# Editing an antibody Fv against a PqqD family protein

The target is a PqqD family protein from unclassified Acidobacteriota.

Target sequence: MSAPAPVFWQKNPALAWREIDGETIIISPNDSVMHELNDTGSFLWKNIDGRKSAAELAELLVENYEVTPDIALSDTQALLEEMASRKLLVTVPATLGVSP

Starting Fv, numbered sequentially along each chain: VH: QVQLVQSGAEVKKPGASVKVSCKASGYTFTDYKINWMRQAPGQGLEWMGWIDPEDGETTYADKFQGRVTFTLDTSISTAYMELSRLRSDDTAVYYCAREDSPDDDPSLALKIWGQGTLVTVSS VL: DVVMTQSPLSLPVTLGQPASISCRSSQSSRWFSTSKITHWYLQKPGQSPQLLIYLGRIRFSGVPDRFSGSGSGTDFTLKISRVEAEDVGVYYCMQVPQLPRTFGQGTKLEIK

The two are predicted to dock like this:
């Protein structure tokens, strides 16, 4: 049984955000809710651009932090799920074989 | 001069309702949410909820759900808070405050407050 | 509901001396914190609350630089480097990440 096509993660375009001391503060103006990410959460937030899967984001953690690939993947998946549950992210299905 | 001016003090009996007004001036009323707080005598601040003047959407703290209603009259830039089935422990100063906009300095801070409205509930 | 716990609740201070007020949030997360998304308000006697510090550390317009805010994780601190008579009142921290929004109990600052 093949896995479904990978999904890419994109920031919710309705949000506002800013950095304070290198860490990200995200505002959901429609819900009047704020979120503060720590250092690694902020790093992943910066790299979420609609063109990366969870596995690709985890590879960036491995390249930039002292973490094993297995831990990086599970942590990235957990963080993405938490961001999604807070409505900070949307997914964009990856499309294979389609010209731009 | 951005300001919020609230209606005057009210004295009510238990079981009645009260409606407090909050008139905004000096800014585009529909661009900013209005939050409502209260403060019982000698006590701290308690958040009651907010209303978005852009679309009329409301959020109420669970404690007040079913008894409080926020409304608007955008033609006179005024927000209202109505609290029903009043009890003596609803005696408090009620405040409106304007929530910061993401376009200004995004923080959700309450930068502009009304002067407060004392509501006294006594038998 | 997220509980914001302030300490001390009563703070008598000699004019010209420093003061420190702490606030702790009952909520934490592996990748999310609350240290920078807490606001501080001052309610002077007989007045409405007024914003002092927002986002844990940014002074609101007109607030003197003797006021500062800091924090880590779920712990936040408001400091006054040299207390003046006009600083008398009740200080509240407020959390915004979660609904309902909640305030600390207040810290009453008095000149002794």
């Amino acid at each position: 049984m093949s896995a479904p096509a990978p999904v890419f993660w994109q920031k919710n375009p309705a949000l506002a955000w800013r950095e304070i001391d290198g860490e990200t503060i995200i505002i959901s103006p429609n819900d009047s809710v704020m979120h503060e990410l720590n250092d690694t959460g902020s790093f992943l937030w910066k790299n979420i651009d609609g063109r990366k899967s969870a596995a690709e984001l985890a590879e960036l953690l491995v390249e930039n932090y002292e973490v094993t690939p297995d831990i990086a993947l599970s942590d990235t998946q957990a963080l993405l799920e938490e961001m999604a549950s807070r409505k900070l992210l949307v997914t964009v299905p990856a499309t294979l074989g389609v010209s731009p | 001069q951005v300001q919020l001016v609230q209606s005057g003090a009210e004295v009510k009996k238990p079981g009645a309702s009260v409606k407090v007004s909050c008139k905004a001036s000096g800014y585009t009323f529909t661009d900013y949410k209005i939050n409502w707080m209260r403060q019982a005598p000698g006590q701290g601040l308690e958040w009651m909820g907010w209303i978005d003047p852009e679309d009329g959407e409301t959020t109420y703290a669970d404690k007040f759900q079913g008894r409080v209603t926020f409304t608007l009259d955008t033609s006179i830039s005024t927000a209202y808070m109505e609290l029903s089935r009043l009890r003596s422990d609803d005696t408090a100063v009620y405040y409106c405050a304007r929530e910061d906009s993401p376009d200004d300095d995004p923080s959700l801070a309450l930068k502009i407050w009304g002067q407060g409205t004392l509501v006294t509930v006594s038998s | 509901d997220v509980v914001m716990t302030q300490s001390p609740l009563s703070l008598p201070v000699t004019l010209g001396q420093p003061a420190s007020i702490s606030c702790r949030s009952s909520q934490s997360s592996r990748w999310f914190s609350t240290s920078k998304i807490t606001h501080w308000y001052l309610q002077k006697p007989g007045q409405s609350p007024q914003l002092l510090i927002y986002l844990g550390r940014i002074r609101f317009s007109g607030v003197p630089d003797r006021f500062s805010g800091s924090g880590s994780g779920t712990d936040f601190t408001l400091k006054i480097s040299r207390v003046e008579a006009e600083d008398v009142g009740v200080y509240y921290c407020m959390q915004v990440p979660q609904l309902p929004r909640t305030f600390g109990q207040g810290t009453k600052l008095e000149i002794k």

All structures and binding outcomes here are computed predictions, not laboratory measurements.

## Step 1: VL R30H

VL R30, in CDR-L1, forms a salt bridge with target D75 and a backbone hydrogen bond to N38. The R30H variant is predicted to bind about as strongly as the starting design, which remains the running best. Histidine keeps the backbone bond and loses the salt bridge, suggesting that this charge pair adds little.

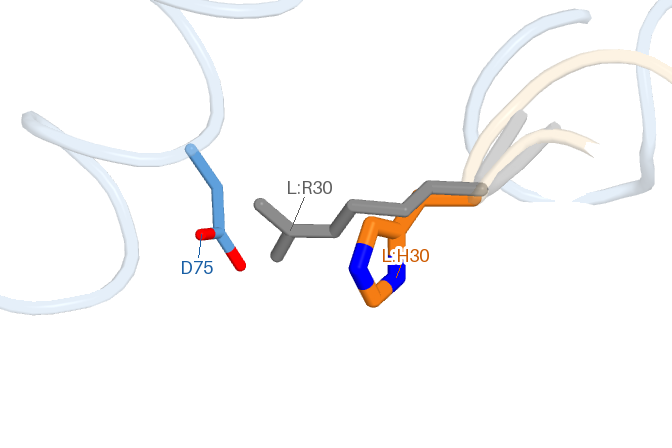
VL R30H beside target D75, with the old side chain gray, the new one orange and the target blue. Only one of the repeated predictions is pictured each time, with dashes for its possible hydrogen bonds; the discussion ignores those that don't recur across predictions.

## Step 2: VH P106T/L108T

In CDR-H3, VH P106 rests on target I27, while VH L108 lies against I27, S32, V33 and M34. Predicted binding is greatly weakened relative to the running best. The variant has no reliable modelled pose. Small, polar threonines may cover this largely nonpolar patch poorly, though the edits cannot be judged separately.

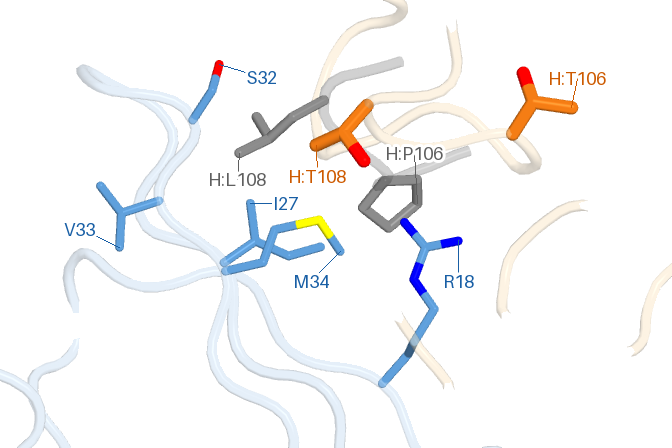
VH P106T/L108T with target R18, I27, S32, V33 and M34.

## Step 3: VH P102F and VL K36T/L99I

VH P102 in CDR-H3 touches target P29, and VL L99 in CDR-L3 grazes V33. VL K36 in CDR-L1 lies along target I20 and I25 and pairs with E23 and E36. This variant is expected to be a far worse binder than the running best. Its pose is uncertain, but losing a positive charge beside acidic residues is one plausible cause.

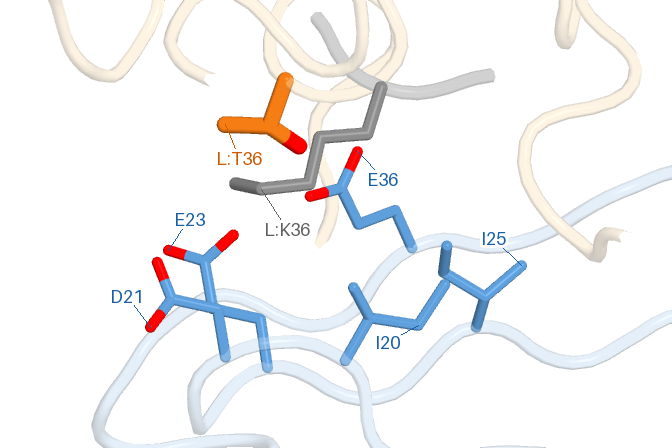
VL K36T with target I20, D21, E23, I25 and E36.

## Step 4: VH P106Y and VL S29W

VH P106 sits on target I27, and VL S29 in CDR-L1 hydrogen-bonds to target E82. The predicted effect of enlarging both is negative. No dependable pose emerges, so contacts cannot tell us which edit is responsible.

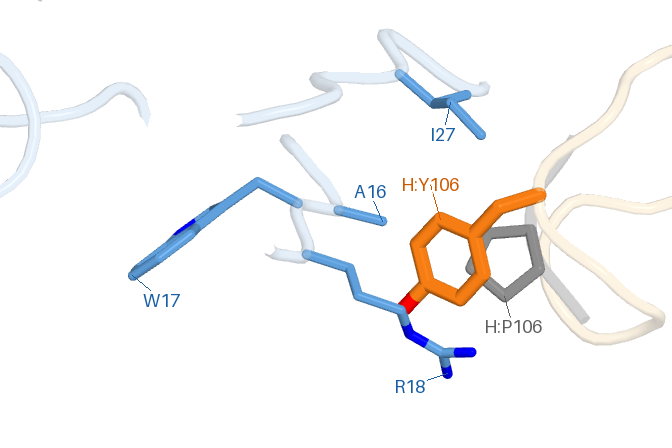
VH P106Y with target A16, W17, R18 and I27.

## Step 5: VL K36R

VL K36 forms salt bridges with target E23 and E36, and its backbone also bonds to E36. The K36R variant is predicted to bind more strongly and becomes the running best.

Arginine keeps the backbone bond and pairs with target D21 and E23, while VL R57 gives up its own bridge to D21. The longer reach and broad charged tip of arginine probably suit this acidic cluster.

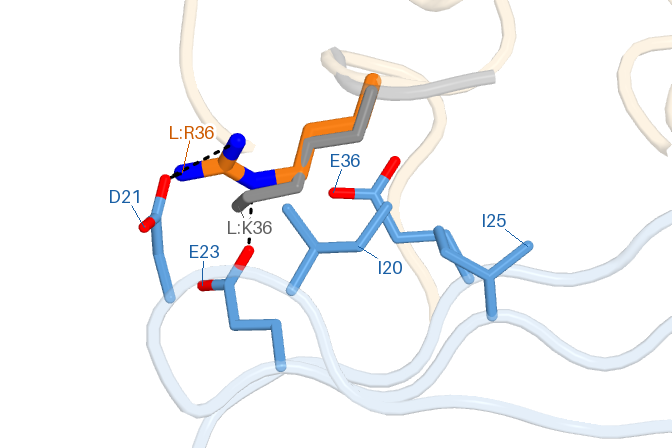
VL K36R with target I20, D21, E23, I25 and E36.

## Step 6: VL I37T/P97I

VL I37 in CDR-L1 contacts target I25, M34, H35 and E36, whereas VL P97 in CDR-L3 only brushes V33, M34 and H35. Computed binding improves, and both edits are carried forward.

Threonine touches target M34 and E36, and the new isoleucine stays peripheral. Elsewhere, VL R36 settles onto target I25, and VH L108 regains contact with I27. The gain may come from neighbouring residues adjusting, but neither edit can be credited alone.

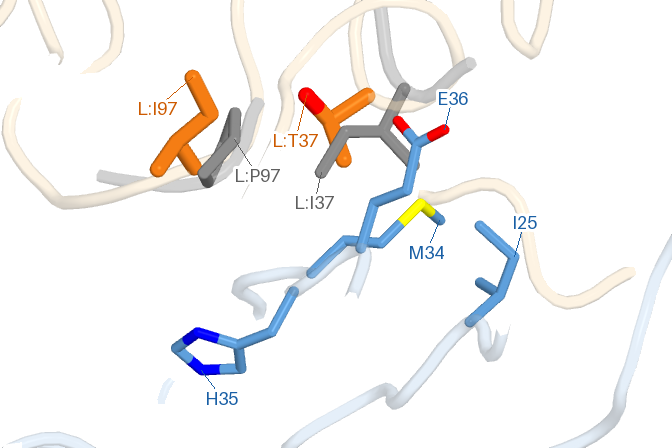
VL I37T/P97I with target I25, M34, H35 and E36.

## Step 7: VH E99H

VH E99, in CDR-H3, hydrogen-bonds to target S32. The E99H variant is modelled as a far worse binder than the running best. Histidine hardly reaches S32, and VH P102 loses contact with target P29. A carboxylate is a good acceptor for a serine hydroxyl, and this bond may also help position the loop.

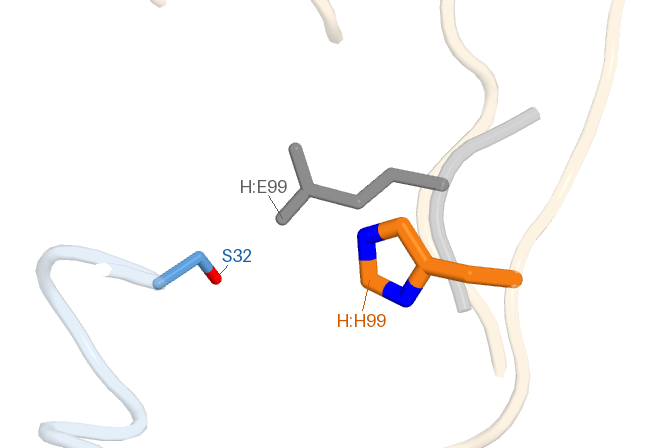
VH E99H beside target S32.

## Step 8: VL R36G

VL R36 now pairs with target D21, E23 and E36 and lies across I20 and I25. The effect of R36G on predicted binding is negative. Glycine retains only the backbone bond to target E36, and VL S35 loses a hydrogen bond to that residue. VL R57 recovers its bridge to D21, apparently too little to replace the lost charge and packing.

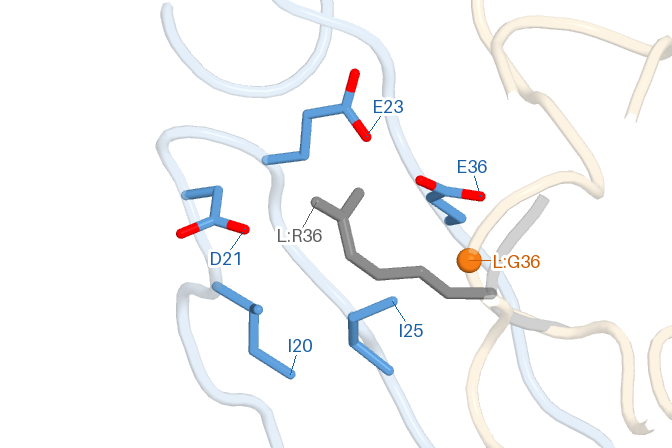
VL R36G with target I20, D21, E23, I25 and E36.

## Step 9: VH P106F

In the running best, VH P106 only skims target R18, I27 and M34. The P106F variant is predicted to bind more strongly, and the edit is kept. Phenylalanine spreads over target A16, W17, R18, I25 and I27, although VH P102 loses its contact with P29. The large ring probably covers strand surface that proline cannot reach.

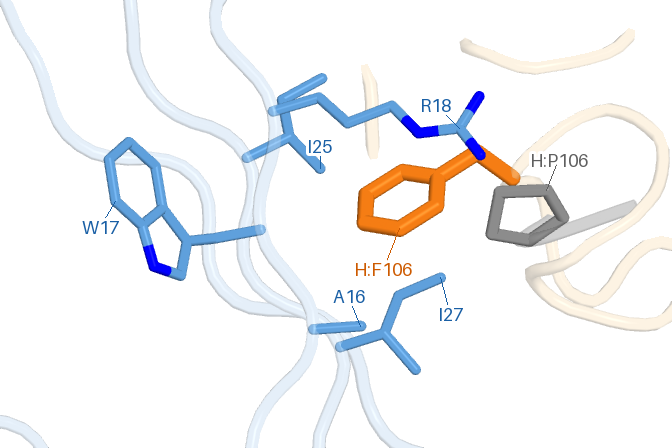
VH P106F with target A16, W17, R18, I25 and I27.

## Step 10: VH P102Y and VL S33N/L99Q

VH P102 now touches target I27 and makes a backbone hydrogen bond to R18. VL S33 in CDR-L1 hydrogen-bonds to target E36, and VL L99 rests on V33. The prediction is improved binding, so all three edits join the running best.

Tyrosine covers target A16, I27 and P29. Asparagine keeps the backbone pairing with E36 and lies against E36 and N38, while glutamine bonds to the backbone of target D31. Wider packing and the new hydrogen bond could both contribute.

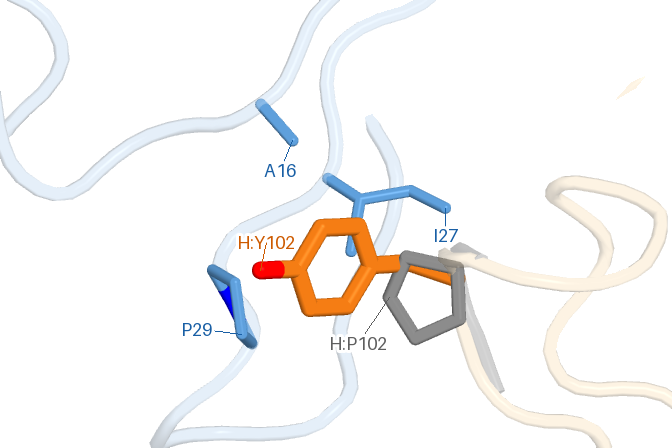
VH P102Y with target A16, I27 and P29.

## Step 11: VL L55W

VL L55, in CDR-L2, contacts target M34. The L55W variant is expected to be about as good a binder as the running best, so leucine stays. Tryptophan touches target I20 instead, apparently trading one nonpolar contact for another of similar value.

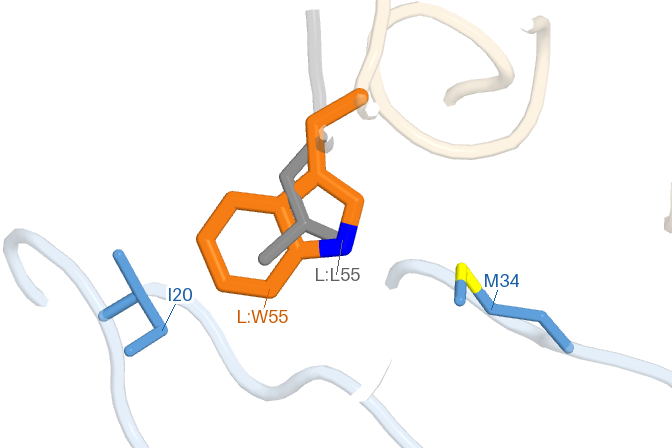
VL L55W with target I20 and M34.

## Step 12: VH Y102F

VH Y102 lies over target A16, I27 and P29. The computed effect of removing its hydroxyl is roughly neutral, and tyrosine is retained. Phenylalanine covers the same residues, which suggests that the ring provides the contact and the hydroxyl is dispensable.

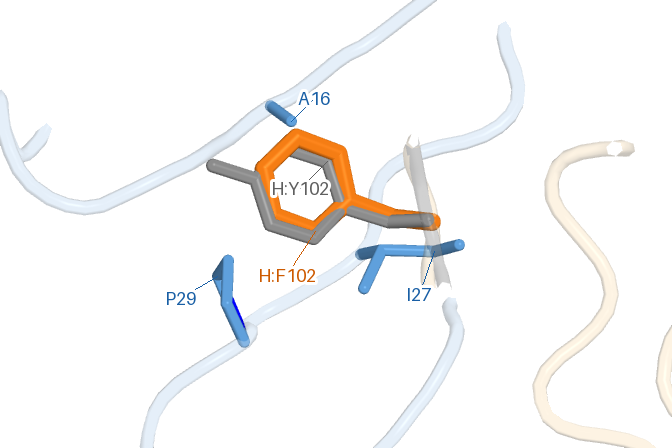
VH Y102F with target A16, I27 and P29.

## Step 13: VL V96A

VL V96, in CDR-L3, touches target M34 and pairs with it backbone to backbone. The V96A variant is predicted to bind about as strongly as the running best and is not adopted. Alanine preserves both interactions, though VL R36 loses its bridge to target E36. A small side chain seems sufficient here.

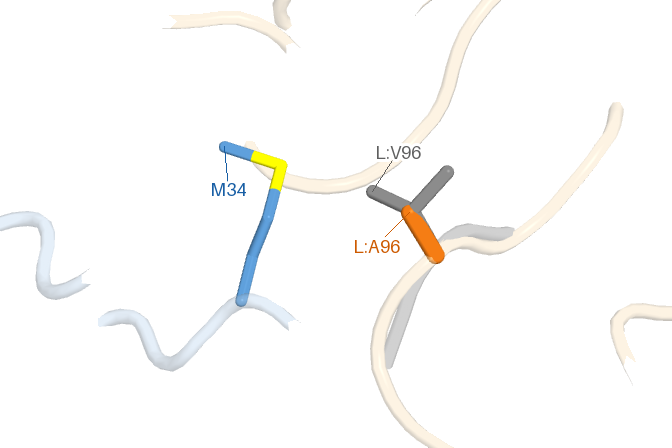
VL V96A beside target M34.

## Step 14: VH W50Q and VL T37I/Q98V

VH W50 in CDR-H2 leans on target D31 and S32, VL T37 touches M34 and H35, and VL Q98 in CDR-L3 grazes V33. Predicted binding is essentially unchanged, and the running best stands.

The new glutamine hydrogen-bonds to target S32, isoleucine adds contact with I25 and E36, and valine remains marginal. VL R36 loses its bridge to target E36. These changes may each be minor, or they may cancel.

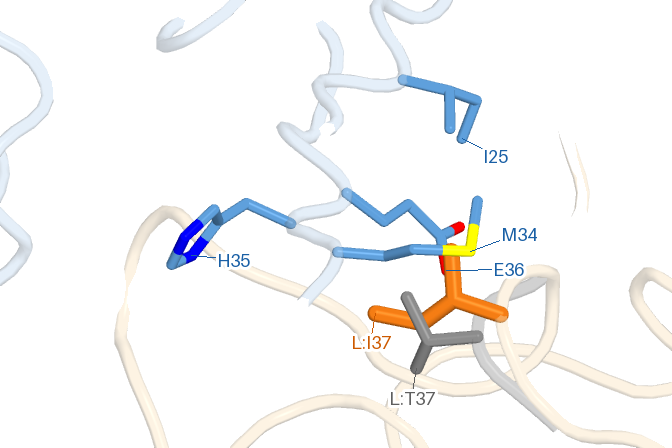
VL T37I with target I25, M34, H35 and E36.

## Step 15: VH F106L and VL N33S/V96L

VH F106 covers target A16, W17, R18, I25 and I27, VL N33 contacts E36 and N38, and VL V96 touches M34. This variant is modelled as a worse binder than the running best.

VH L106 reaches only target R18 and I27. Both VL positions keep their backbone bonds, but serine loses packing against N38 and leucine against M34. Reduced packing is the likely cause, with each edit's share unknown.

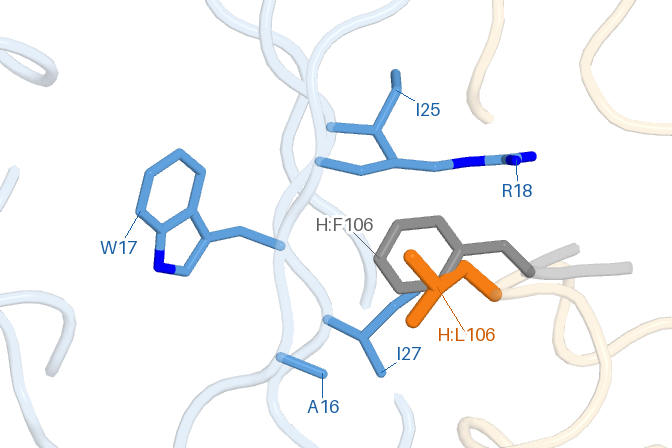
VH F106L with target A16, W17, R18, I25 and I27.

## Step 16: VH S107I and VL S29R/T34D

VL S29 hydrogen-bonds to target E82. VH S107 in CDR-H3 only brushes target I27 and M34, as VL T34 in CDR-L1 does E36. The predicted effect of these edits is strongly negative.

Arginine bonds to target H35 instead of E82 and brings its positive charge close to R86, while the other new residues make little contact. VL W31 loses contact with target A78, and VL F32 with R86. Repulsion may be unsettling CDR-L1, though the arginine is not tested alone.

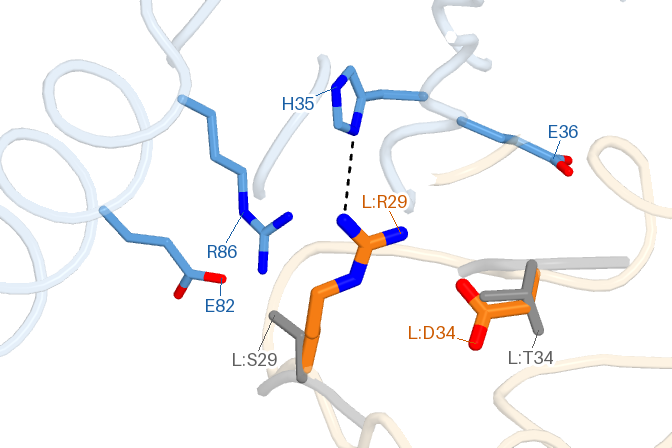
VL S29R/T34D with target H35, E36, E82 and R86.

## Step 17: VH D103Q and VL W31I

VH D103 in CDR-H3 lightly touches target R18. VL W31 in CDR-L1 pairs with the backbone of target N38 and lies against helical residues T40, D75, A78 and L79. The variant is predicted to bind less strongly than the running best.

Glutamine finds no steady contact. Isoleucine keeps the backbone bond but sits against target G41, L79, E82 and M83. It may fit the helices less well than the broad tryptophan ring, although the VH edit could also contribute.

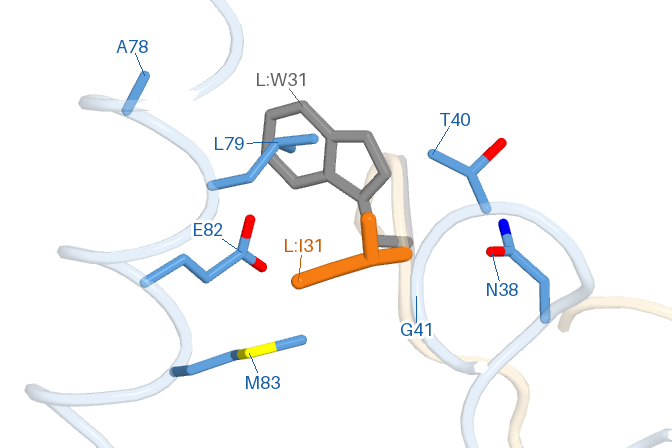
VL W31I with target N38, T40, G41, A78, L79, E82 and M83.

## The final design and what the predictions favor

The overall best is the design from step 10, carrying VH P102Y/P106F and VL S33N/K36R/I37T/P97I/L99Q. It is predicted to bind far better than the start, with a confidently modelled interface.

Final sequence: VH: QVQLVQSGAEVKKPGASVKVSCKASGYTFTDYKINWMRQAPGQGLEWMGWIDPEDGETTYADKFQGRVTFTLDTSISTAYMELSRLRSDDTAVYYCAREDSYDDDFSLALKIWGQGTLVTVSS VL: DVVMTQSPLSLPVTLGQPASISCRSSQSSRWFNTSRTTHWYLQKPGQSPQLLIYLGRIRFSGVPDRFSGSGSGTDFTLKISRVEAEDVGVYYCMQVIQQPRTFGQGTKLEIK

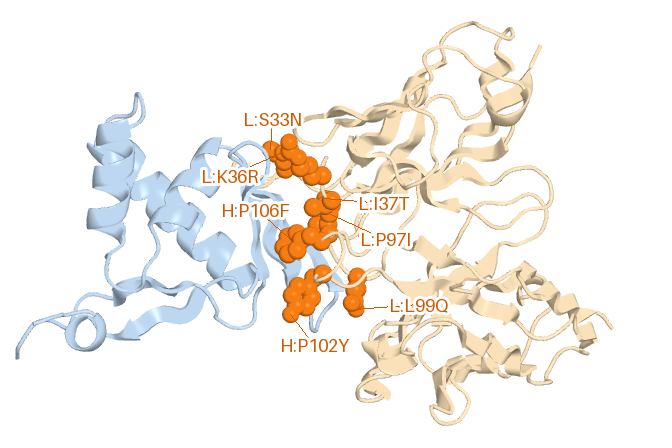
The final complex, with the target pale blue, the binder pale orange and side chains that differ from the start as orange spheres.

The predictions favor broad nonpolar cover of the target's strands by CDR-H3. The clearest case is phenylalanine at VH 106, accompanied by either tyrosine or phenylalanine at VH 102 and leucine at VH 108. Beside them, glutamate at VH 99 supplies a hydrogen bond to target S32.

In CDR-L1, they favor arginine at VL 36, facing target D21, E23 and E36. Aromatic VL W31 and F32 cover the helical surface, although F32 is never varied. VL 31, 33 and 96 pair with the target's backbone, and VL Q99 bonds to it at D31. VL 30, 55 and 96 each tolerate the single edit tried.

The predictions argue most directly against removing the VL 36 side chain or placing histidine at VH 99. Combined edits also caution against threonines at VH 106 and 108, a smaller residue at VL 31, and a bulky or positive residue at VL 29, near target R86.